Side-chain swaps in a nanobody against a Proteus hauseri acetyltransferase

The nanobody covered a surface of the Proteus hauseri acetyltransferase where several strands formed a largely nonpolar floor, bordered by loops, helices and charged side chains. All structures and outcomes described here were computed, and no affinity was measured.

Target sequence: MKKKNFTFEHITANDWLFFHDLYISQNVMKYISGVMTEEQIKEAFESRLPIWNIHSTHWLCMVIRNEKKAPMGLIGLKIVESQAEEQGITAEVGFIIEPQYAGQGLATKALMSMLVDERFKLITRFIAVVTAGNLASEQVLKKSGFTFKDITKENYLINNVLYDDHNYELLR

Starting nanobody: QVQLQESGGGLVQAGGSLRLSCAASGNILIFRSMGWYRQAPGKEREFVAGISDDGTKYADSVKGRFTISRDNAKNTVYLQMNSLKPEDTAVYYCAADRPGSMIDYWGQGTQVTVSS

Predicted structure:
């Protein structure tokens, strides 16, 4: 196991400026969301502050920090609503890496580290969705053991252009 | 930009019914999931009901009384609230989840007041 140079810490109120700066960045949000209002960003931030467990309905959101405690991005998961109680638990994963740390394998290392965390041992299926054209995120998923499953056609409109969503899955 | 607009709140007597609606507009045509949360004065915001392509989920306190549904063609989610109790008094918030991101969208809320 390679020694990792980062930690995950559950997001707290002290992380507001980092969260806000990330969510207003058009380069970061190009394949994720259009412009969000200040109220929308604040509600998204506050919805992640409560303590998370496997029964929670909100996003688990963790700040990725380097050895100097500088925030480098966000990673987390959300339990997917399901009626199939006899099957294992499904979670969607998500990650957002600040551009200055992109292209260094950070997202892959962080995602692989999260997938093996003991807190998530009851999760048997992970899913991920990538907007078509976001090749960097697709490579992260493939390197982390996700496989392509299918496409949701024309699901996201950005500046009057419709984008497909590419769906990925990891079973264990 | 994505906008969520709740409607249908109001004052109702215990035992009555209300139907909440939440219409979504903006950049996302189909959300993976949509749902309802509520916040009573002095309490934390709590989950009420959620719906996705994989099914529905309800808080224990509303099972059998509340029903969530949605119309994907209209990007609208509904909450039918029957057998209302004073304990259901709260601001009800709509939430929607965009696939492939750590992004949730929230509405401004609609007040539901259940009098005894």
């Amino acid at each position: 196991m390679k020694k990792k140079n980062f930690t995950f810490e559950h997001i707290t109120a002290n992380d507001w400026l980092f969260f806000h700066d990330l969510y207003i960045s058009q380069n970061v949000m190009k394949y994720i969301s259009g412009v969000m209002t200040e109220e929308q960003i604040k509600e998204a931030f506050e919805s992640r502050l409560p303590i998370w467990n496997i029964h929670s309905t909100h996003w688990l959101c963790m700040v990725i920090r380097n050895e100097k405690k500088a925030p480098m991005g966000l990673i987390g998961l959300k339990i997917v609503e399901s009626q199939a109680e006899e099957q294992g638990i499904t979670a969607e994963v998500g990650f957002i890496i600040e551009p200055q740390y992109a292209g260094q394998g950070l997202a892959t290392k962080a995602l692989m580290s999260m997938l093996v965390d003991e807190r998530f041992k009851l999760i048997t299926r992970f899913i991920a969705v990538v907007t078509a054209g976001n090749l960097a995120s697709e490579q992260v998923l493939k390197k982390s053991g996700f496989t392509f499953k299918d496409i949701t056609k024309e699901n996201y409109l950005i500046n009057n252009v419709l984008y497909d969503d590419h769906n990925y899955e990891l079973l264990r | 930009q994505v906008q969520l607009q709740e409607s249908g709140g109001g004052l109702v007597q215990a035992g009555g019914s209300l139907r909440l609606s939440c219409a979504a507009s903006g950049n996302i045509l189909i959300f993976r999931s949509m749902g309802w949360y509520r916040q009573a004065p002095g309490k934390e915001r709590e989950f009420v009901a959620g719906i996705s392509d994989d099914g529905t989920k309800y808080a224990d306190s509303v099972k059998g009384r509340f029903t969530i549904s949605r119309d994907n063609a209209k990007n609208t989610v509904y909450l039918q609230m029957n057998s209302l109790k004073p304990e259901d008094t709260a601001v009800y918030y709509c939430a929607a989840d965009r696939p492939g991101s750590m992004i949730d969208y929230w509405g401004q809320g609609t007040q539901v007041t259940v009098s005894s």

Residues are numbered sequentially along each chain, without an antibody numbering scheme. At the start, the binder's CDR3 loop laid Met102 against the strands, with Asp97, Arg98 and Asp104 forming salt bridges nearby. CDR1 lay along the target's Asn155 and Tyr156, and CDR2 near its Glu81 and Gln83. Each trial altered the best binder so far, called the working design, and was compared with it. Swaps always refer to the binder.

1. The first trial combined G55P in CDR2 with G100T and D104R in CDR3, and the predicted effect was strongly negative. Gly55 had only grazed the target, but Gly100 had made a backbone hydrogen bond to the target's Glu92, and Asp104 a salt bridge to its Arg48. The variant could not be placed reliably. Charge repulsion at Arg48 or the loss of flexible glycines may have been responsible.

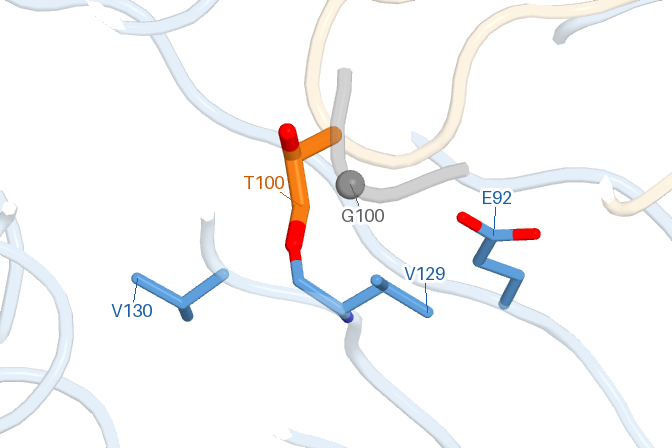
G100T beside the target's Glu92, Val129 and Val130, with the old side chain gray, the new one orange and target residues blue. Dashes in these pictures mark polar contacts in a single prediction; only those that persist from model to model count as bonds in the text.

2. With N27D and L29I in CDR1 and G100Y, the modelled interaction got weaker. Asp27 kept none of Asn27's contacts with the target's Tyr156 and Leu157, and Ile29 rested on Tyr156 instead of bonding to the Asn155 backbone. Tyr100 retained the bond to Glu92 and reached the target's Val129, Val130 and Ser137. No single swap could be blamed.

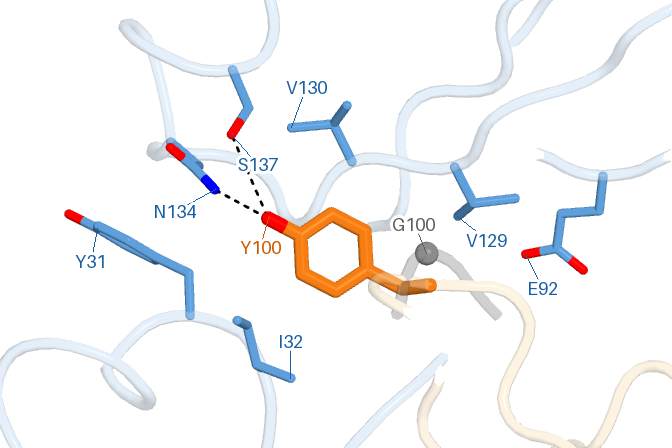
G100Y with the target's Glu92, Val129, Val130 and Ser137.

3. Together, L29F, K57R in CDR2 and G100Y ranked worse. Phe29 spread across the target's Asn155, Tyr156 and Leu157, while the binder's Asn27 lost its hold there. Arg57 touched the target's Glu81, as lysine had. Tyr100 lay against the strands and hydrogen-bonded to the target's Ser137, but gave up the backbone bond to Glu92.

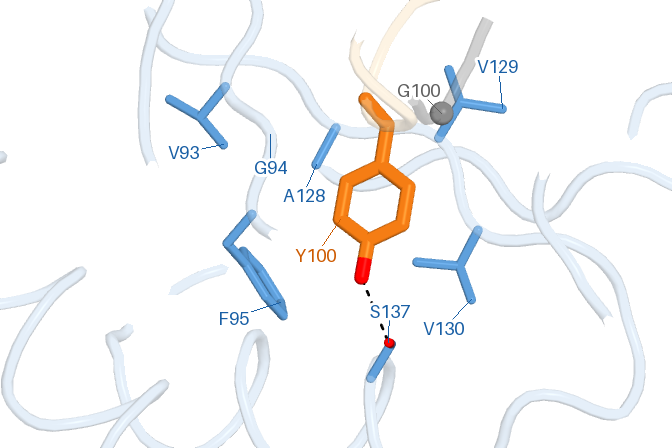
G100Y among the target's Gly94, Phe95, Val129 and Ser137.

4. The lone CDR3 swap D97V was predicted to impair binding. Asp97 had formed a salt bridge with the target's Lys78, although it also sat near the like-charged Glu92. Valine still touched Lys78 but could not pair with its charge, which suggested that the attraction had been worth more than the repulsion cost.

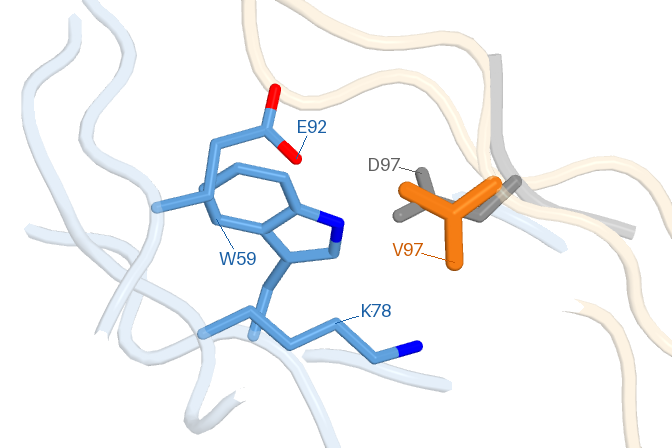
D97V near the target's Trp59, Lys78 and Glu92.

5. S101N, in CDR3, was predicted to stabilize the complex. Both serine and asparagine lay against the target's Ile32. Elsewhere, the binder's Asp97 settled against Lys78 and its Lys57 left Glu81. These shifts did not clearly explain the gain, though an amide offers more hydrogen-bonding options than a hydroxyl. Asn101 entered the working design.

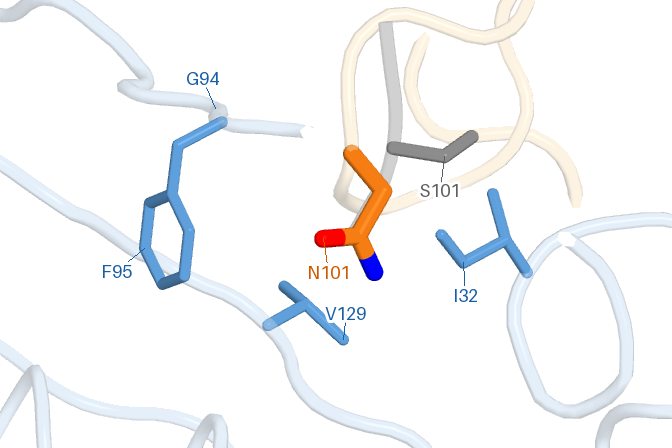
S101N with the target's Ile32, Gly94, Phe95 and Val129.

6. After M102T, the design ranked far worse. Met102 had nestled among the target's Trp59, Cys61, Leu74, Ile75 and Gly94, with backbone hydrogen bonds to Tyr23 and Arg48. The threonine variant had no dependable binding position. A short, polar, branched side chain probably could not fill this hydrophobic pocket.

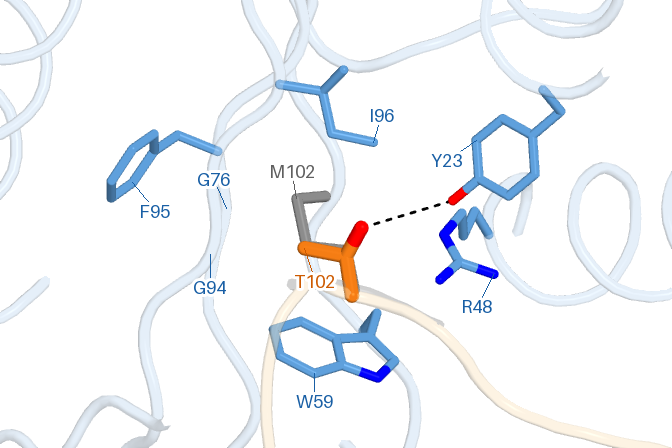
M102T with the target's Tyr23, Arg48, Trp59 and Gly94.

7. Tried alone, G100Y had a large negative predicted effect. Tyrosine preserved glycine's bond to the target's Glu92 and added contacts with Phe95, Val129, Val130 and Ser137. Farther away, the binder's framework Tyr37 lost a hydrogen bond to the target's Thr57. The ring may have gained its contacts at the expense of the overall fit.

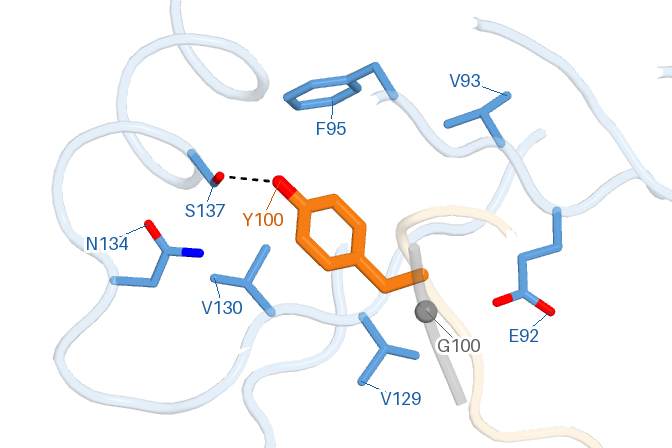
G100Y beside the target's Glu92, Phe95, Val129, Val130 and Ser137.

8. The CDR2 swap I51V left predicted binding essentially unchanged. Isoleucine and valine both merely brushed the target's Glu81, so the lost methyl group apparently mattered little. The working design kept Ile51.

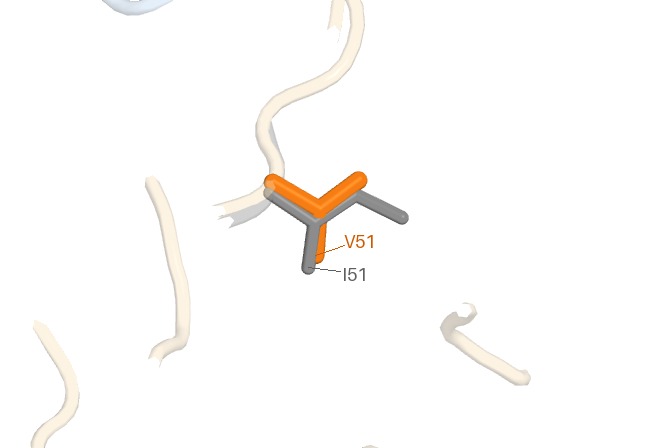
I51V, with no target residue near enough to draw.

9. D54V, also in CDR2, made the modelled interaction stronger. Asp54 had touched the target's Ser82 and shared a backbone hydrogen bond with Gln83. Valine leaned on Glu81 instead, and the binder's framework Trp106 gained contact with the target's Ala44. Removing a negative charge near a glutamate plausibly helped. Val54 was carried forward.

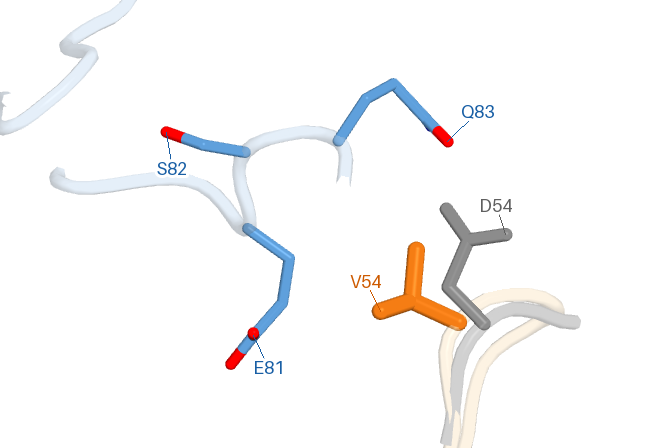
D54V near the target's Glu81, Ser82 and Gln83, with the old binder overlaid on the new pose.

10. In this updated background, G100Y was predicted to destabilize the complex severely. Tyrosine now lay against the target's Val129 and Tyr156 and lacked glycine's bond to Glu92. The binder's Pro99 also lost Val129, and its Asn101 lost a backbone bond to Glu92. The ring had settled differently from one trial to another, suggesting that the loop had no comfortable place for it.

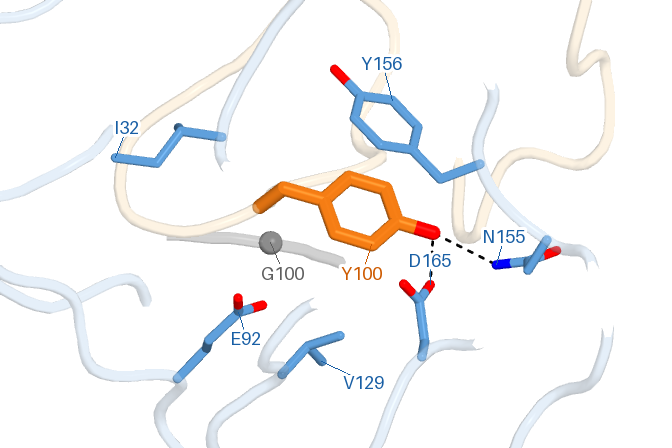
G100Y with the target's Glu92, Val129 and Tyr156.

11. For L29S in CDR1, the predicted effect was neutral. Leucine had been resting on the target's Tyr156, whereas serine found no lasting partner. That hydrophobic contact seemed dispensable, but with nothing gained, Leu29 stayed.

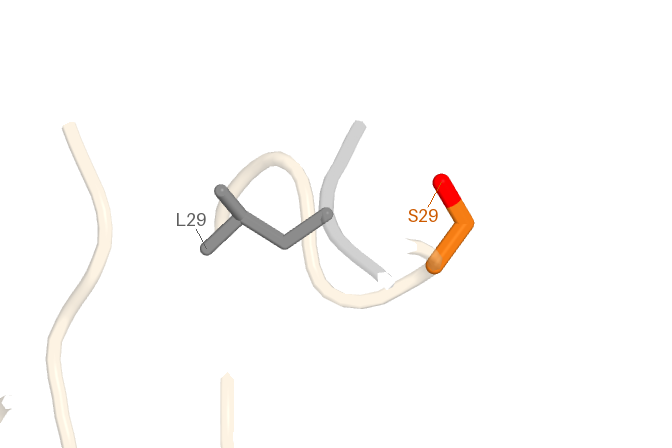
L29S, with the old binder overlaid on the new pose and no target residue close enough to show.

12. With I103L in CDR3, the design ranked about the same. Leucine kept isoleucine's contacts with the target's Ile32 and Ser33 and added Tyr156. Meanwhile, the binder's Asn101 lost hydrogen bonds to Glu92 and Phe95, and its Met102 lost one to Tyr23. Gains and losses may have cancelled, and the swap was not kept.

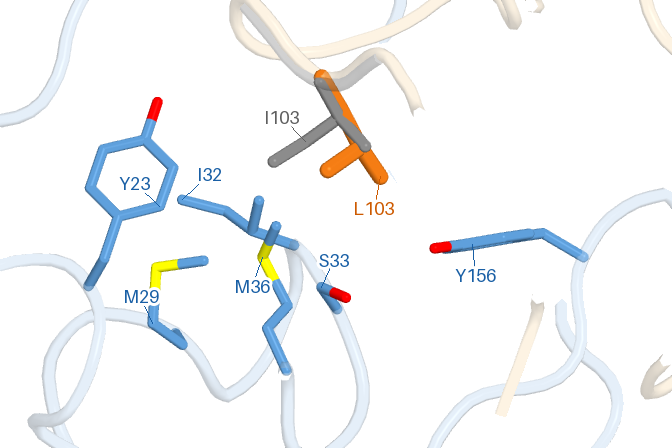
I103L beside the target's Ile32, Ser33 and Tyr156.

13. K57N, together with R98S and I103S in CDR3, was predicted to impair binding greatly. Position 57 made only glancing contact before and after. Ser98 still touched the target's Tyr156 but lacked arginine's salt bridge to Asp165, while Ser103 traded nonpolar contact for a hydrogen bond to the target's Ile32 backbone. The binder's Trp106 also lost its bond to Ser47. The missing salt bridge was a plausible cause, though it was not tested alone.

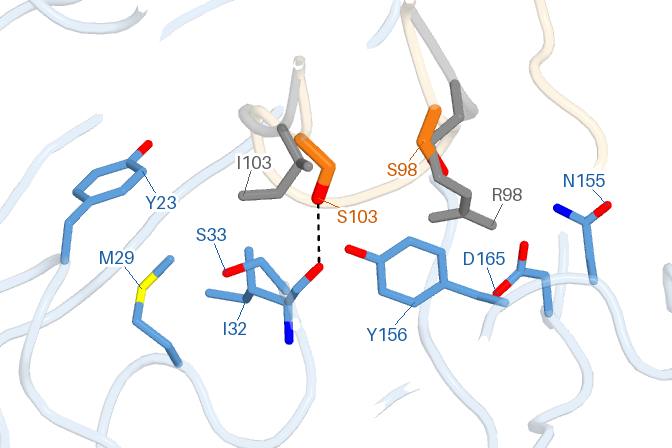
I103S and R98S with the target's Ile32, Ser33, Tyr156 and Asp165.

14. The conservative swap D97E weakened the modelled interaction. In the working design, Asp97 now simply lay against the target's Lys78. Glutamate formed a salt bridge to that lysine but also brought its charge close to the target's Glu92. Taken with the valine result, this suggested that the site suited a short acid, with extra length inviting repulsion.

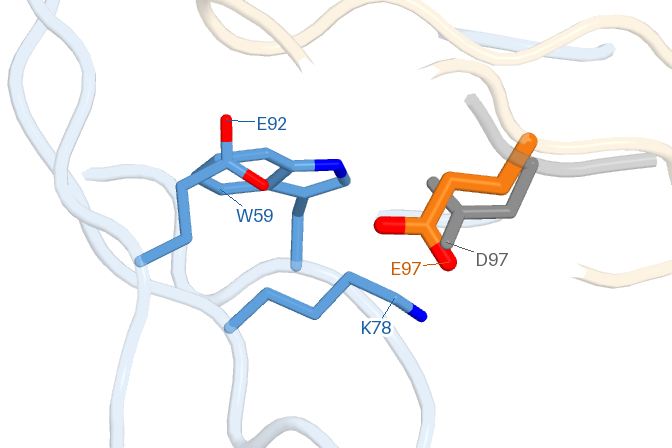
D97E with the target's Trp59, Lys78 and Glu92.

15. I103A made no appreciable difference to predicted binding. Alanine gave up most of isoleucine's contact with the target's Ile32 and Ser33. The binder's Arg98 gained a hydrogen bond to the Ile32 backbone, and its Met102 gained Gly76 while losing Tyr23 and Cys61. Bulk at position 103 appeared unnecessary, but the working design remained as it was.

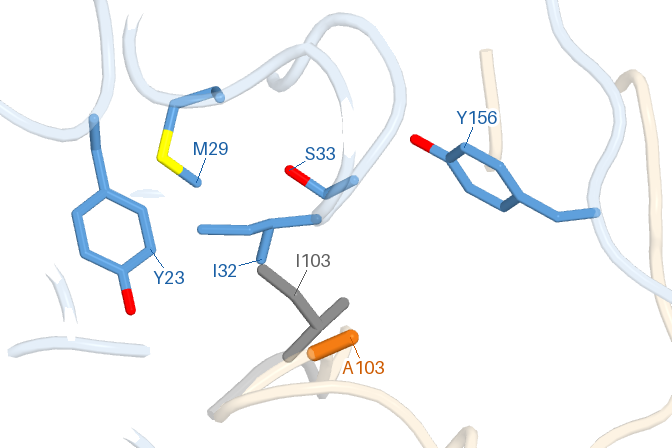
I103A near the target's Tyr23, Ile32 and Ser33.

16. The combination of V54L, R98Q and G100E ranked much worse. Leu54 touched the target's Glu81 as valine had. Gln98 stayed against Tyr156 and bonded to the target's Ile32 backbone, but lost the salt bridge to Asp165. Glu100 exchanged the Glu92 bond for hydrogen bonds to Thr131 and came close to Asp165. That target aspartate thus lost a positive partner and acquired a negative neighbour, a likely penalty, although the swaps were not separated.

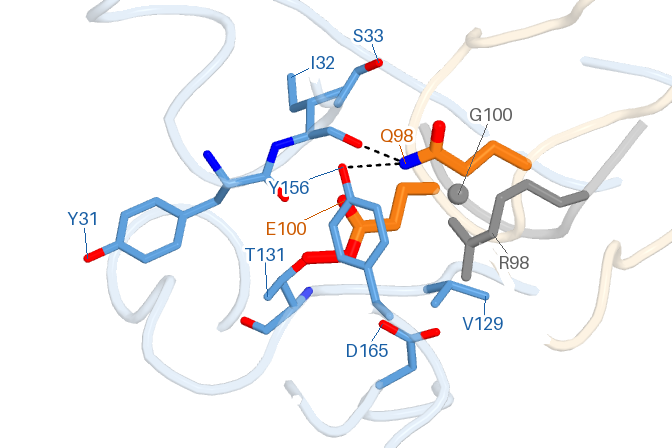
G100E and R98Q with the target's Ile32, Thr131, Tyr156 and Asp165.

17. L29M left the modelled interaction about as strong as before. Methionine abandoned leucine's contact with the target's Tyr156 and only skimmed Glu154. Like serine, it suggested that this CDR1 side chain contributed little, and it was not adopted.

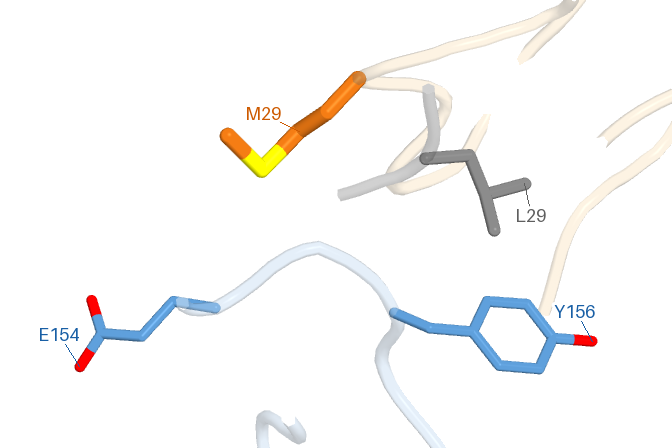
L29M near the target's Glu154 and Tyr156.

18. Combining L29S, M102F and I103A was predicted to improve binding. Ser29 left the target's Tyr156, and Ala103 drew back from Ile32 and Ser33. Phe102 kept methionine's pocket contacts and the backbone bond to Arg48, lost the bond to Tyr23, and also reached the target's Gly76, Phe95 and Ile96. Because L29S and I103A had each been neutral alone, fuller occupation of the pocket was the likeliest explanation. M102F was never tried by itself, however, and the smaller Ala103 may have helped accommodate the ring. All three swaps were kept.

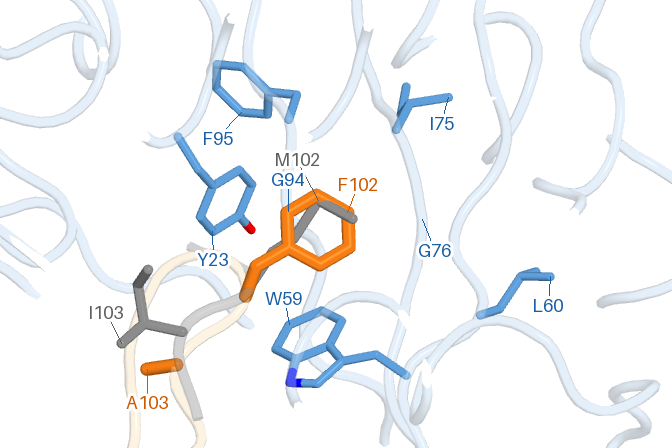
M102F and I103A with the target's Tyr23, Trp59, Ile75, Gly76, Gly94 and Phe95.

The last trial gave the best design overall, carrying L29S, D54V, S101N, M102F and I103A. It ranked far better than the starting nanobody, and its interface was predicted with confidence.

Final nanobody: QVQLQESGGGLVQAGGSLRLSCAASGNISIFRSMGWYRQAPGKEREFVAGISDVGTKYADSVKGRFTISRDNAKNTVYLQMNSLKPEDTAVYYCAADRPGNFADYWGQGTQVTVSS

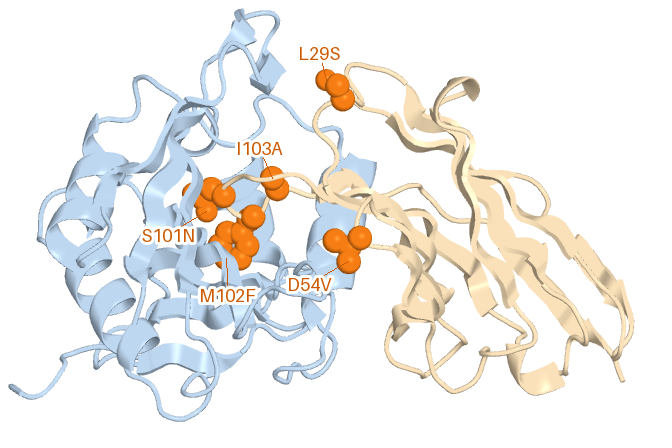
The final complex, with the target pale blue, the binder pale orange and the side chains that differ from the start as orange spheres.

For this target, the predictions favored an interface built around CDR3. Binder position 102 called for a large hydrophobic side chain in the pocket lined by the target's Trp59, Cys61, Leu74, Ile75 and Phe95, with phenylalanine in the best design. Beside it, glycine was preferred at 100, where the backbone bonded to the target's Glu92, and asparagine at 101, which ended up bonded to the Phe95 backbone.

Around the pocket, the models favored complementary charges: binder Asp97 by target Lys78, Arg98 with Asp165, and Asp104 with Arg48, though the last two were changed only alongside other swaps. The binder's Arg32 and Arg45 paired with the target's Glu92 and Glu43, and its framework Tyr37, Phe47 and Trp106 gave further support, but none of these was varied. Uncharged valine was preferred to aspartate at 54, while positions 29, 51 and 103 tolerated the single swaps tried.

The predictions argued against a small polar residue at 102, a bulky one at 100, and either lengthening or removing the acid at 97. More tentatively, they discouraged placing like charges beside the target's Arg48 or Asp165.